# Nanobody variants against GAF domain-containing protein A

The target was GAF domain-containing protein A from *Dictyostelium discoideum*, with the sequence: MAEDLEISKGSKEEQYENLLPQIEGLLTGENNQIANLANVTAALKEQFNFFWVGFYLVDTENELVLAPFQGPIACTRIRKGRGVCGTAWQQEKTLIVPDVEKFPGHIACSSLSKSEIVLPLYKQGNIIGVLDVDSDKLNSFDEIDEKYLTQILKLLDN

The starting nanobody, numbered sequentially along its chain, was: QLQLQESGPGLVKPSETLSLTCTVSGGSSSFSDYIWGWIRQPPGKGLEWIGHIYGSGRPYYNPSLENRVTISVDTSKNQFSLKLSSVTAADTAVYYCARGPPYIVVADRPDFDYRGQGTLVTVSS

The predicted pose of the binder on its target:
């Protein structure tokens, strides 16, 4: 079923609250991982107009590979422990990066990215990748993004 | 070389507010680029994270203390402060200010890479 996404205004929290049931509806009845990852990135991009939003999936024990995304061309592969995505994968923790230029060992996949949030993506208790969201403005992400993006990622864990 | 120095009264009466300031000097990095935090060590116990702040942004507090703690920043003086209200004898500890990484790990306690020498604060009548 294809429907237009309802875009909302208001506080960041209100926008996520309105978006979350719509994402749940998009994922209901669909078991294909690529389709679901693609629709989640499209919904997030349409609501928030993030500079870049996408997934990286574990391809080998030491590399993430680019999966569905919205935004400019990105790095195809990221090694475990390198950059924000590789570190979030290695630590299995959400990272909020107010200024990517200050991140130790930063790898610039896009020179226009200034701040970033990366969350681990799980399937049945196993990390299978990360969600990466970039802004072209400093300090764009906070605990509200972490809270709601975590809930969105749980909808993908089936 | 980066230096962090705690200052404030070493004796506080029960029910009053403990107030400390950390002055950051040295180093070549901007004060606003890092996480700054407070930790403490009660006598005979391990280190306890109190809270931290990124630049002049929103503070994050240990949930067990969050109703009594305020962390604030004065970037013009490269200082940040701790206020802990309604103290009891259980708040007697060595208090340290500390620097964390230039990003936030969503967890209870950030990794601090530098800390001050600490200052003993005793809560006593």
């Amino acid at each position: 079923m294809a429907e237009d996404l309802e875009i909302s205004k208001g506080s960041k929290e209100e926008q996520y609250e309105n978006l979350l049931p719509q994402i749940e509806g998009l994922l209901t009845g669909e078991n294909n991982q690529i389709a679901n990852l693609a629709n989640v990135t499209a919904a997030l991009k349409e609501q928030f107009n993030f500079f870049w939003v996408g997934f990286y999936l574990v391809d080998t024990e030491n590399e993430l590979v680019l999966a569905p995304f919205q935004g400019p061309i990105a790095c195809t592969r990221i090694r475990k422990g390198r950059g924000v995505c590789g570190t979030a994968w290695q630590q299995e923790k959400t990272l909020i990066v107010p200024d990517v230029e200050k991140f130790p060992g930063h790898i610039a996949c896009s020179s226009l990215s200034k701040s970033e949030i990366v969350l681990p993506l799980y399937k049945q208790g196993n990390i299978i990748g990360v969600l990466d969201v970039d802004s072209d403005k400093l300090n764009s992400f906070d605990e509200i993004d972490e809270k709601y993006l975590t809930q969105i990622l749980k909808l993908l864990d089936n | 070389q980066l230096q962090l120095q705690e200052s404030g009264p070493g004796l506080v009466k029960p029910s009053e507010t403990l107030s400390l300031t950390c002055t950051v000097s040295g180093g070549s990095s901007s004060f606003s680029d890092y996480i700054w935090g407070w930790i403490r060590q009660p006598p005979g116990k391990g280190l306890e994270w109190i809270g931290h702040i990124y630049g002049s942004g929103r503070p994050y507090y240990n949930p067990s203390l969050e109703n009594r703690v305020t962390i604030s920043v004065d970037t013009s003086k490269n200082q940040f402060s701790l206020k802990l209200s309604s103290v009891t004898a259980a708040d007697t500890a060595v208090y340290y200010c500390a620097r964390g990484p230039p990003y936030i790990v969503v967890a209870d306690r950030p990794d601090f890479d530098y800390r001050g020498q600490g200052t003993l604060v005793t809560v006593s009548s």

All structures and binding effects described here, however plausible, were computed rather than measured.

## The CDR2 contacts and the CDR3 strand

The first step combined S29I in CDR1 with Y54F in CDR2, and the variant outperformed the starting design in silico. Neither serine nor isoleucine at position 29 made a lasting contact with the target, while Phe54 lay against target Pro98 as the tyrosine had, suggesting that the hydroxyl was dispensable. Elsewhere, binder Arg58 gained a hydrogen bond to target Asn139 and lost its packing against target Glu143. Binder Pro101 replaced Pro102 against target Pro104, and binder Ile104 ceased to rest on target Ile96. Neither edit could be credited alone, and both were carried into the working design.

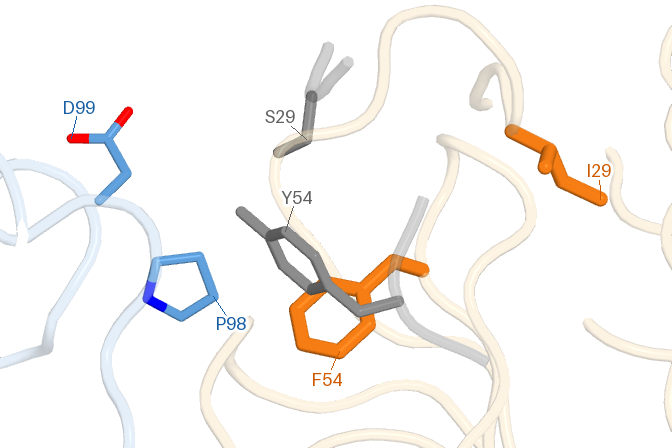
Y54F and S29I are shown with target Pro98 and Asp99, with old side chains in gray, new ones in orange and target residues in blue. Only one of the repeated predictions is pictured each time, with dashes for its possible hydrogen bonds; the description keeps to bonds found in a majority of the models.

With Y103W in CDR3, the second step was far inferior to the working design by the score. Binder Tyr103 had nestled among target Leu95, Val97, Phe103 and Pro104, whereas the tryptophan variant could not be placed reliably. This largely nonpolar patch probably matched the shape of tyrosine too closely to accept an indole, and Tyr103 was retained.

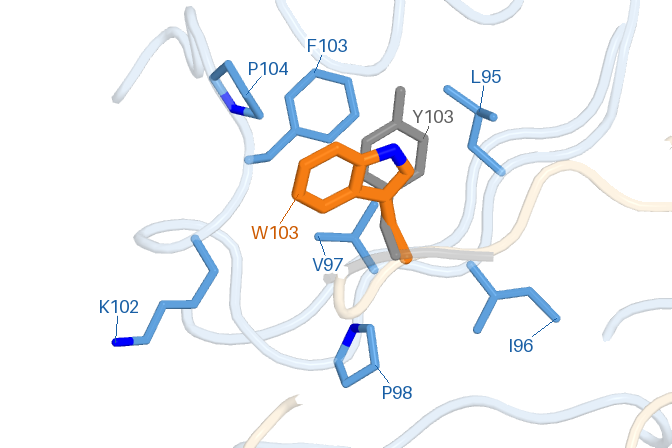
Y103W is shown with target residues including Leu95, Val97, Phe103 and Pro104.

The third step paired R58E in CDR2 with I104L in CDR3 and greatly underperformed in silico. Binder Arg58 had hydrogen-bonded to target Asn139, and the backbone of binder Ile104 to that of target Ile96; afterwards, no dependable complex was predicted. Glutamate may have been repelled by target Glu143, and leucine favors an extended strand less than isoleucine does. The two effects could not be separated, and neither edit was kept.

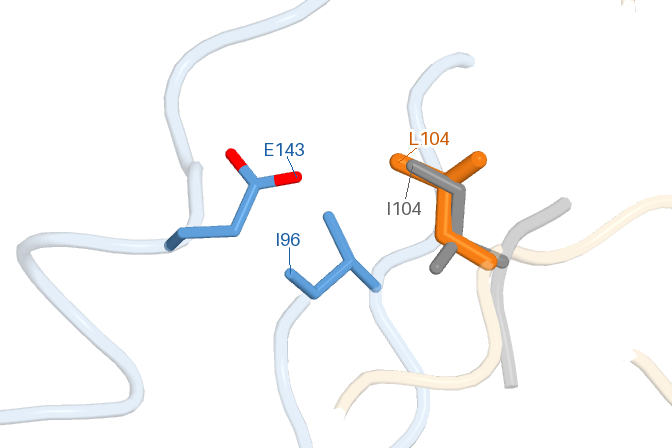
I104L is shown with target Ile96 and Glu143.

D33Y in CDR1 and V106L in CDR3, the fourth step, gave a much inferior design by the score. Binder Asp33 had formed a salt bridge with target Lys102. Binder Val106 had shared a backbone hydrogen bond with target Thr94 while touching that residue, Ile96 and Glu146. The variant's position on the target was uncertain, perhaps through loss of the charge pair, crowding by the longer leucine, or both. The edits were discarded.

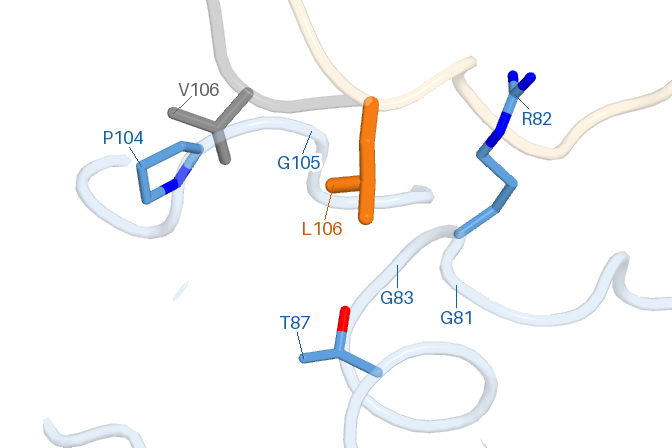
V106L is shown with the old binder laid onto the new pose, near target Gly81, Arg82, Gly83 and Thr87.

In the fifth step, I104R alone underperformed the working design by a wide margin in silico and was dropped. The backbone bond from binder Ile104 to target Ile96 gave way to a model with no well-defined binding mode. Arginine has the same backbone groups, so the side chain evidently mattered. A β-branched, nonpolar residue plausibly helped to hold CDR3 extended beside this hydrophobic part of the target strand.

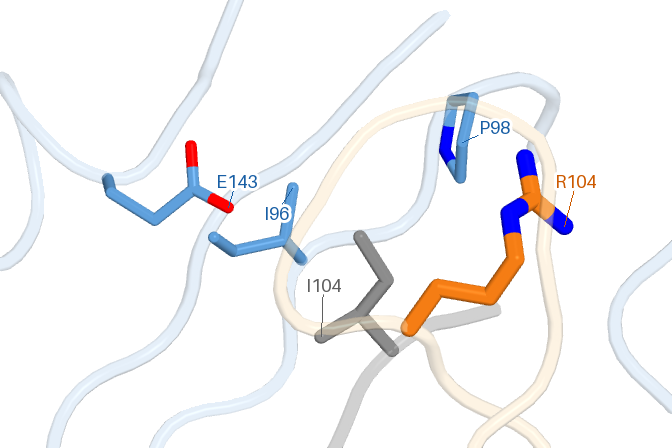
I104R is shown with target Ile96, Pro98 and Glu143.

## Charged and aromatic positions around the strand

The sixth step, R58F, was far inferior by the score. Phenylalanine could not reproduce the hydrogen bond from binder Arg58 to target Asn139, and the variant found no convincing placement. This region, which includes target Asp142 and Glu143, appeared to suit a positively charged hydrogen-bond donor, a reading also consistent with the earlier glutamate variant. Arg58 stayed.

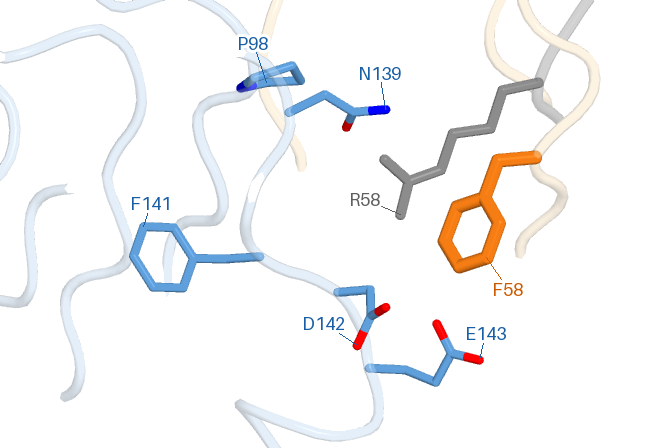
R58F is shown with target Pro98, Asn139, Phe141, Asp142 and Glu143.

A charge reversal in CDR3, D108R, made the seventh step and underperformed heavily in silico. Binder Asp108 had formed a salt bridge with target Lys93, but with arginine the predicted complex became unreliable. The edit probably replaced an attraction with a repulsion between two positive groups, and the aspartate was kept.

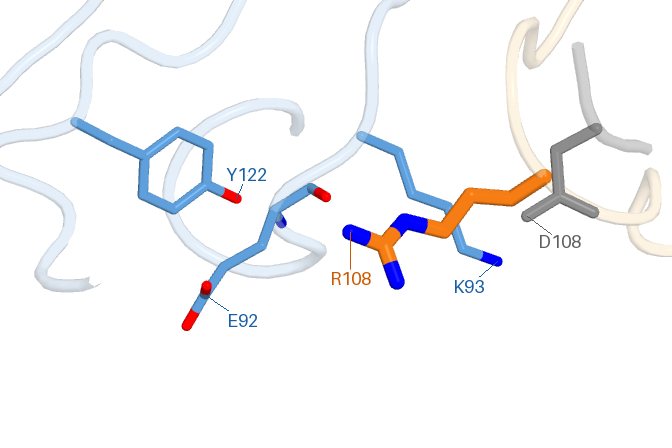
D108R is shown with the old binder superposed on the new pose, alongside target Glu92, Lys93 and Tyr122.

The eighth step introduced Y103M, which was also greatly inferior to the working design by the score. No trustworthy arrangement replaced the contacts of binder Tyr103 with target Leu95, Val97, Phe103 and Pro104. Since neither flexible methionine nor bulky tryptophan could substitute, hydrophobicity alone seemed insufficient, and the patch appeared to favor a single flat ring. Tyrosine remained in place.

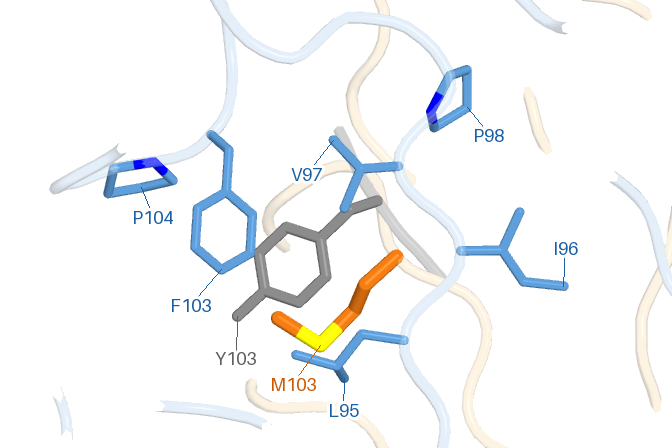
Y103M is shown with target Leu95 through Pro98, Phe103 and Pro104.

F54T, the ninth step, strongly underperformed in silico and was set aside. The ring of binder Phe54 had rested against target Pro98, whereas the threonine variant had no settled orientation. Aromatic faces associate favorably with proline rings, and a short, polar side chain probably could not supply a comparable surface.

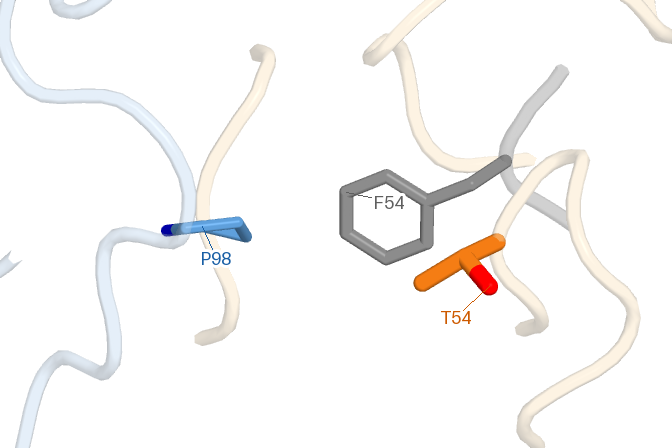
F54T is shown with target Pro98.

The tenth step joined D33W in CDR1 to V105Q in CDR3, and by the score the pair was far inferior. Binder Asp33 had paired with target Lys102, and binder Val105 had lain against target Lys93 and Leu95; the new model was too uncertain for contacts to be assigned. Tryptophan removed a complementary charge, while glutamine put a polar amide where a compact nonpolar group had been. Either could have been responsible, and neither was adopted.

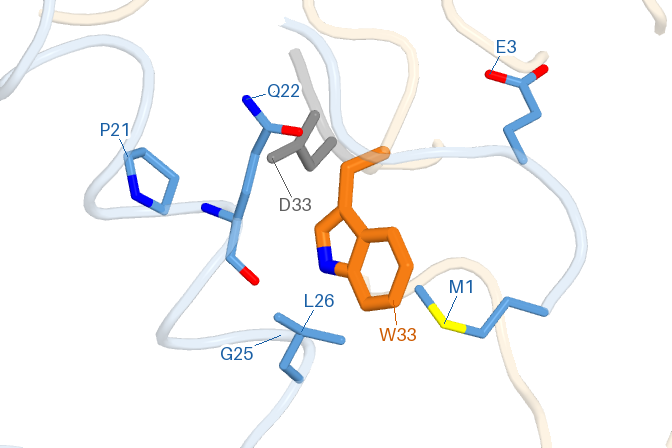
D33W is shown with the old binder laid onto the new pose, near target Pro21, Gln22, Gly25 and Leu26.

In the eleventh step, F54L underperformed the working design severely in silico. Leucine preserved the nonpolar character of binder Phe54, yet no credible complex retained the contact with target Pro98. Tyrosine and phenylalanine had both supported an interface where threonine and leucine had not, which pointed to a need for the aromatic ring itself. Phe54 was retained.

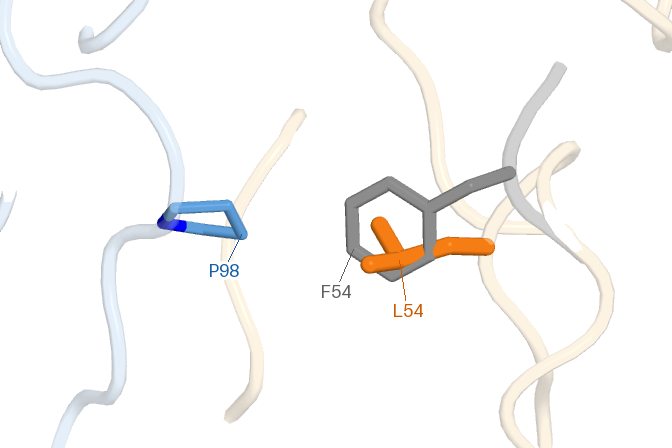
F54L is shown with target Pro98.

## CDR1, the interface margins and the ends of the strand

The twelfth step, A107N in CDR3, was superior by the score and entered the working design. Neither alanine nor asparagine engaged the target consistently, although the position lay between two binder residues that did, Val106 and Asp108. The contacts therefore did not explain the gain.

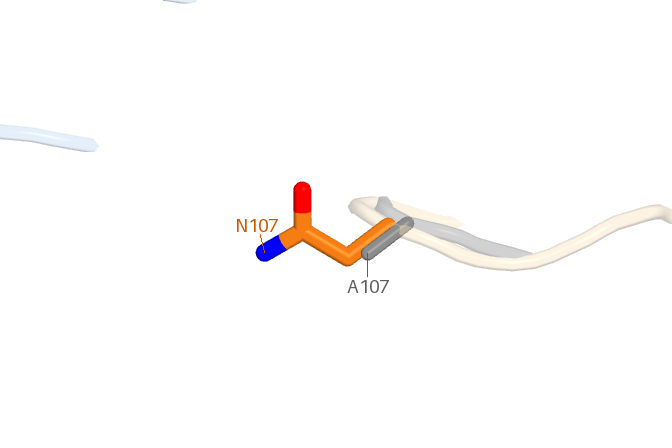
A107N is shown, with no target residue close enough to be drawn.

With F31S in CDR1, the thirteenth step outperformed the updated working design in silico and was carried forward. Binder position 31 had no persistent target contact before or after the edit. Removing a large hydrophobic group with no partner on the target may have suited the loop, but the contacts offered no direct explanation.

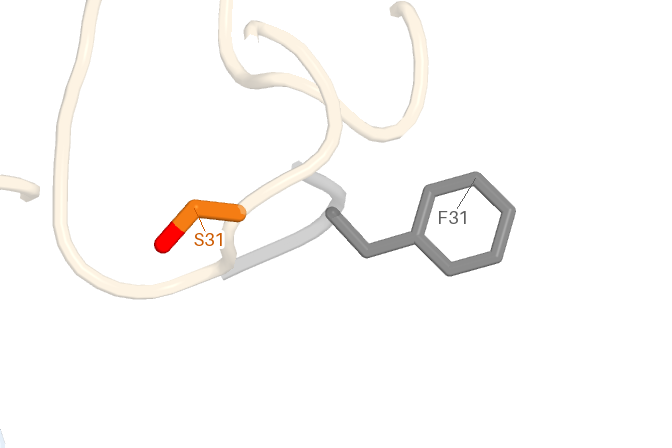
F31S is shown with the old binder superposed on the new pose and no target residue near enough to be drawn.

S32W in CDR1 and F54N in CDR2 formed the fourteenth step, which was much inferior by the score and was not kept. Binder Ser32 had hydrogen-bonded to target Lys102, and binder Phe54 had covered target Pro98; the variant could not be positioned with confidence. Loss of the ring fitted the earlier results at position 54, so any separate cost of the bulky tryptophan remained unknown.

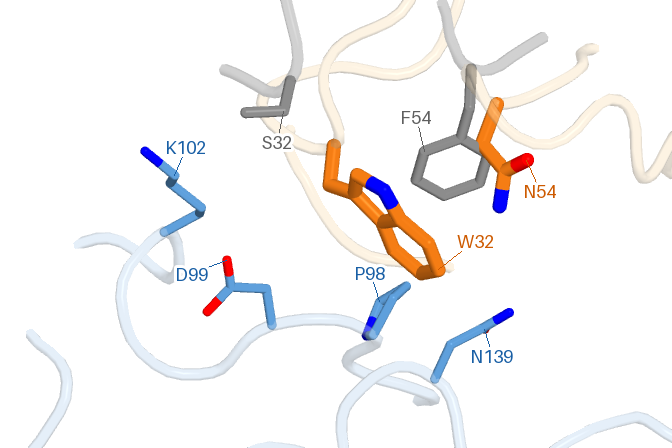
S32W and F54N are shown with target Pro98, Asp99, Lys102 and Asn139.

The fifteenth step, V106E, underperformed by a large margin in silico. Binder Val106 had bonded to the backbone of target Thr94 and fitted against target Thr94, Ile96 and Glu146, whereas glutamate left the binding mode unresolved. A negative charge was probably unwelcome between a nonpolar residue and another carboxylate. Like the earlier leucine, glutamate also lacked the compact, β-branched shape of valine, which was retained.

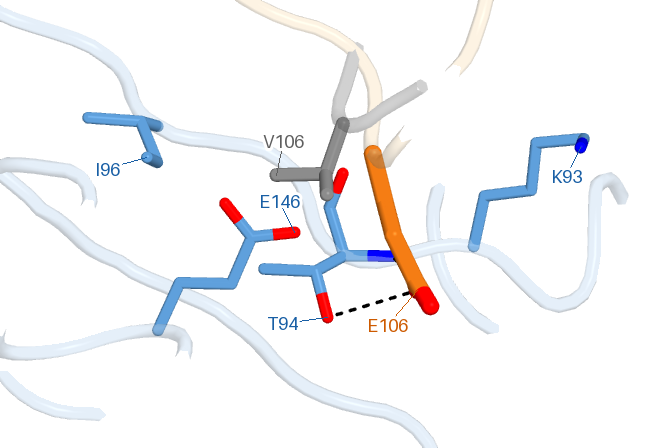
V106E is shown with target Lys93, Thr94, Ile96 and Glu146.

The sixteenth step combined Y60K in CDR2 with P102W in CDR3 and was far inferior to the working design by the score. Binder Tyr60 had leaned on target Glu143, and binder Pro102 on target Lys102, but no reliable interface emerged with the new residues. The loss of an aromatic surface or the exchange of a rigid proline for a bulky residue could each have contributed. Both edits were rejected.

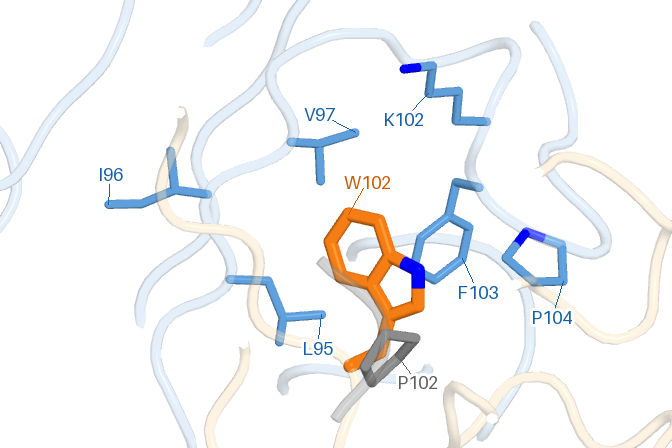
P102W is shown with the old binder laid onto the new pose, beside target Leu95 through Val97 and Lys102 through Pro104.

## The assembled interface

The best design overall carried S29I, F31S, Y54F and A107N. It far outperformed the starting nanobody in silico, and its interface was predicted with confidence. Its sequence was: QLQLQESGPGLVKPSETLSLTCTVSGGSISSSDYIWGWIRQPPGKGLEWIGHIFGSGRPYYNPSLENRVTISVDTSKNQFSLKLSSVTAADTAVYYCARGPPYIVVNDRPDFDYRGQGTLVTVSS

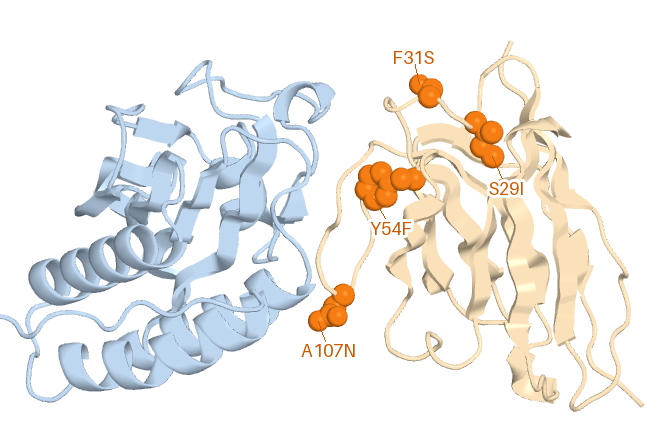
The whole final complex is shown with the target in pale blue, the binder in pale orange and the side chains that differ from the start as orange spheres.

The predictions favored a binder whose CDR3 ran alongside the target strand, with backbone hydrogen bonds from binder Ile104 and Val106 to target Ile96 and Thr94, respectively. Nonpolar, β-branched side chains appeared to suit this stretch: in the final model both residues touched target Ile96, while binder Val105 met target Lys93 and Leu95. Single aromatic rings were preferred at two sites, with binder Tyr103 against target Val97, Phe103 and Pro104, and binder Phe54 against target Pro98.

Around this core, the favored design matched the target's charges. Binder Asp33 paired with target Lys102, binder Asp108 with target Lys93, and binder Arg58 with target Glu143 while also hydrogen-bonding to target Asn139. Binder Ser32, Tyr60, Pro101 and Pro102 completed the interface, although their individual importance, like that of Asp33 and Val105, was never isolated.

The predictions argued against placing charged residues at binder positions 104 and 106, removing the complementary charge at 58 or reversing it at 108, giving up the ring at 54, and exchanging Tyr103 for a bulkier or more flexible residue. They favored preserving this core and confining edits to conservative changes or to loop positions without direct target contacts.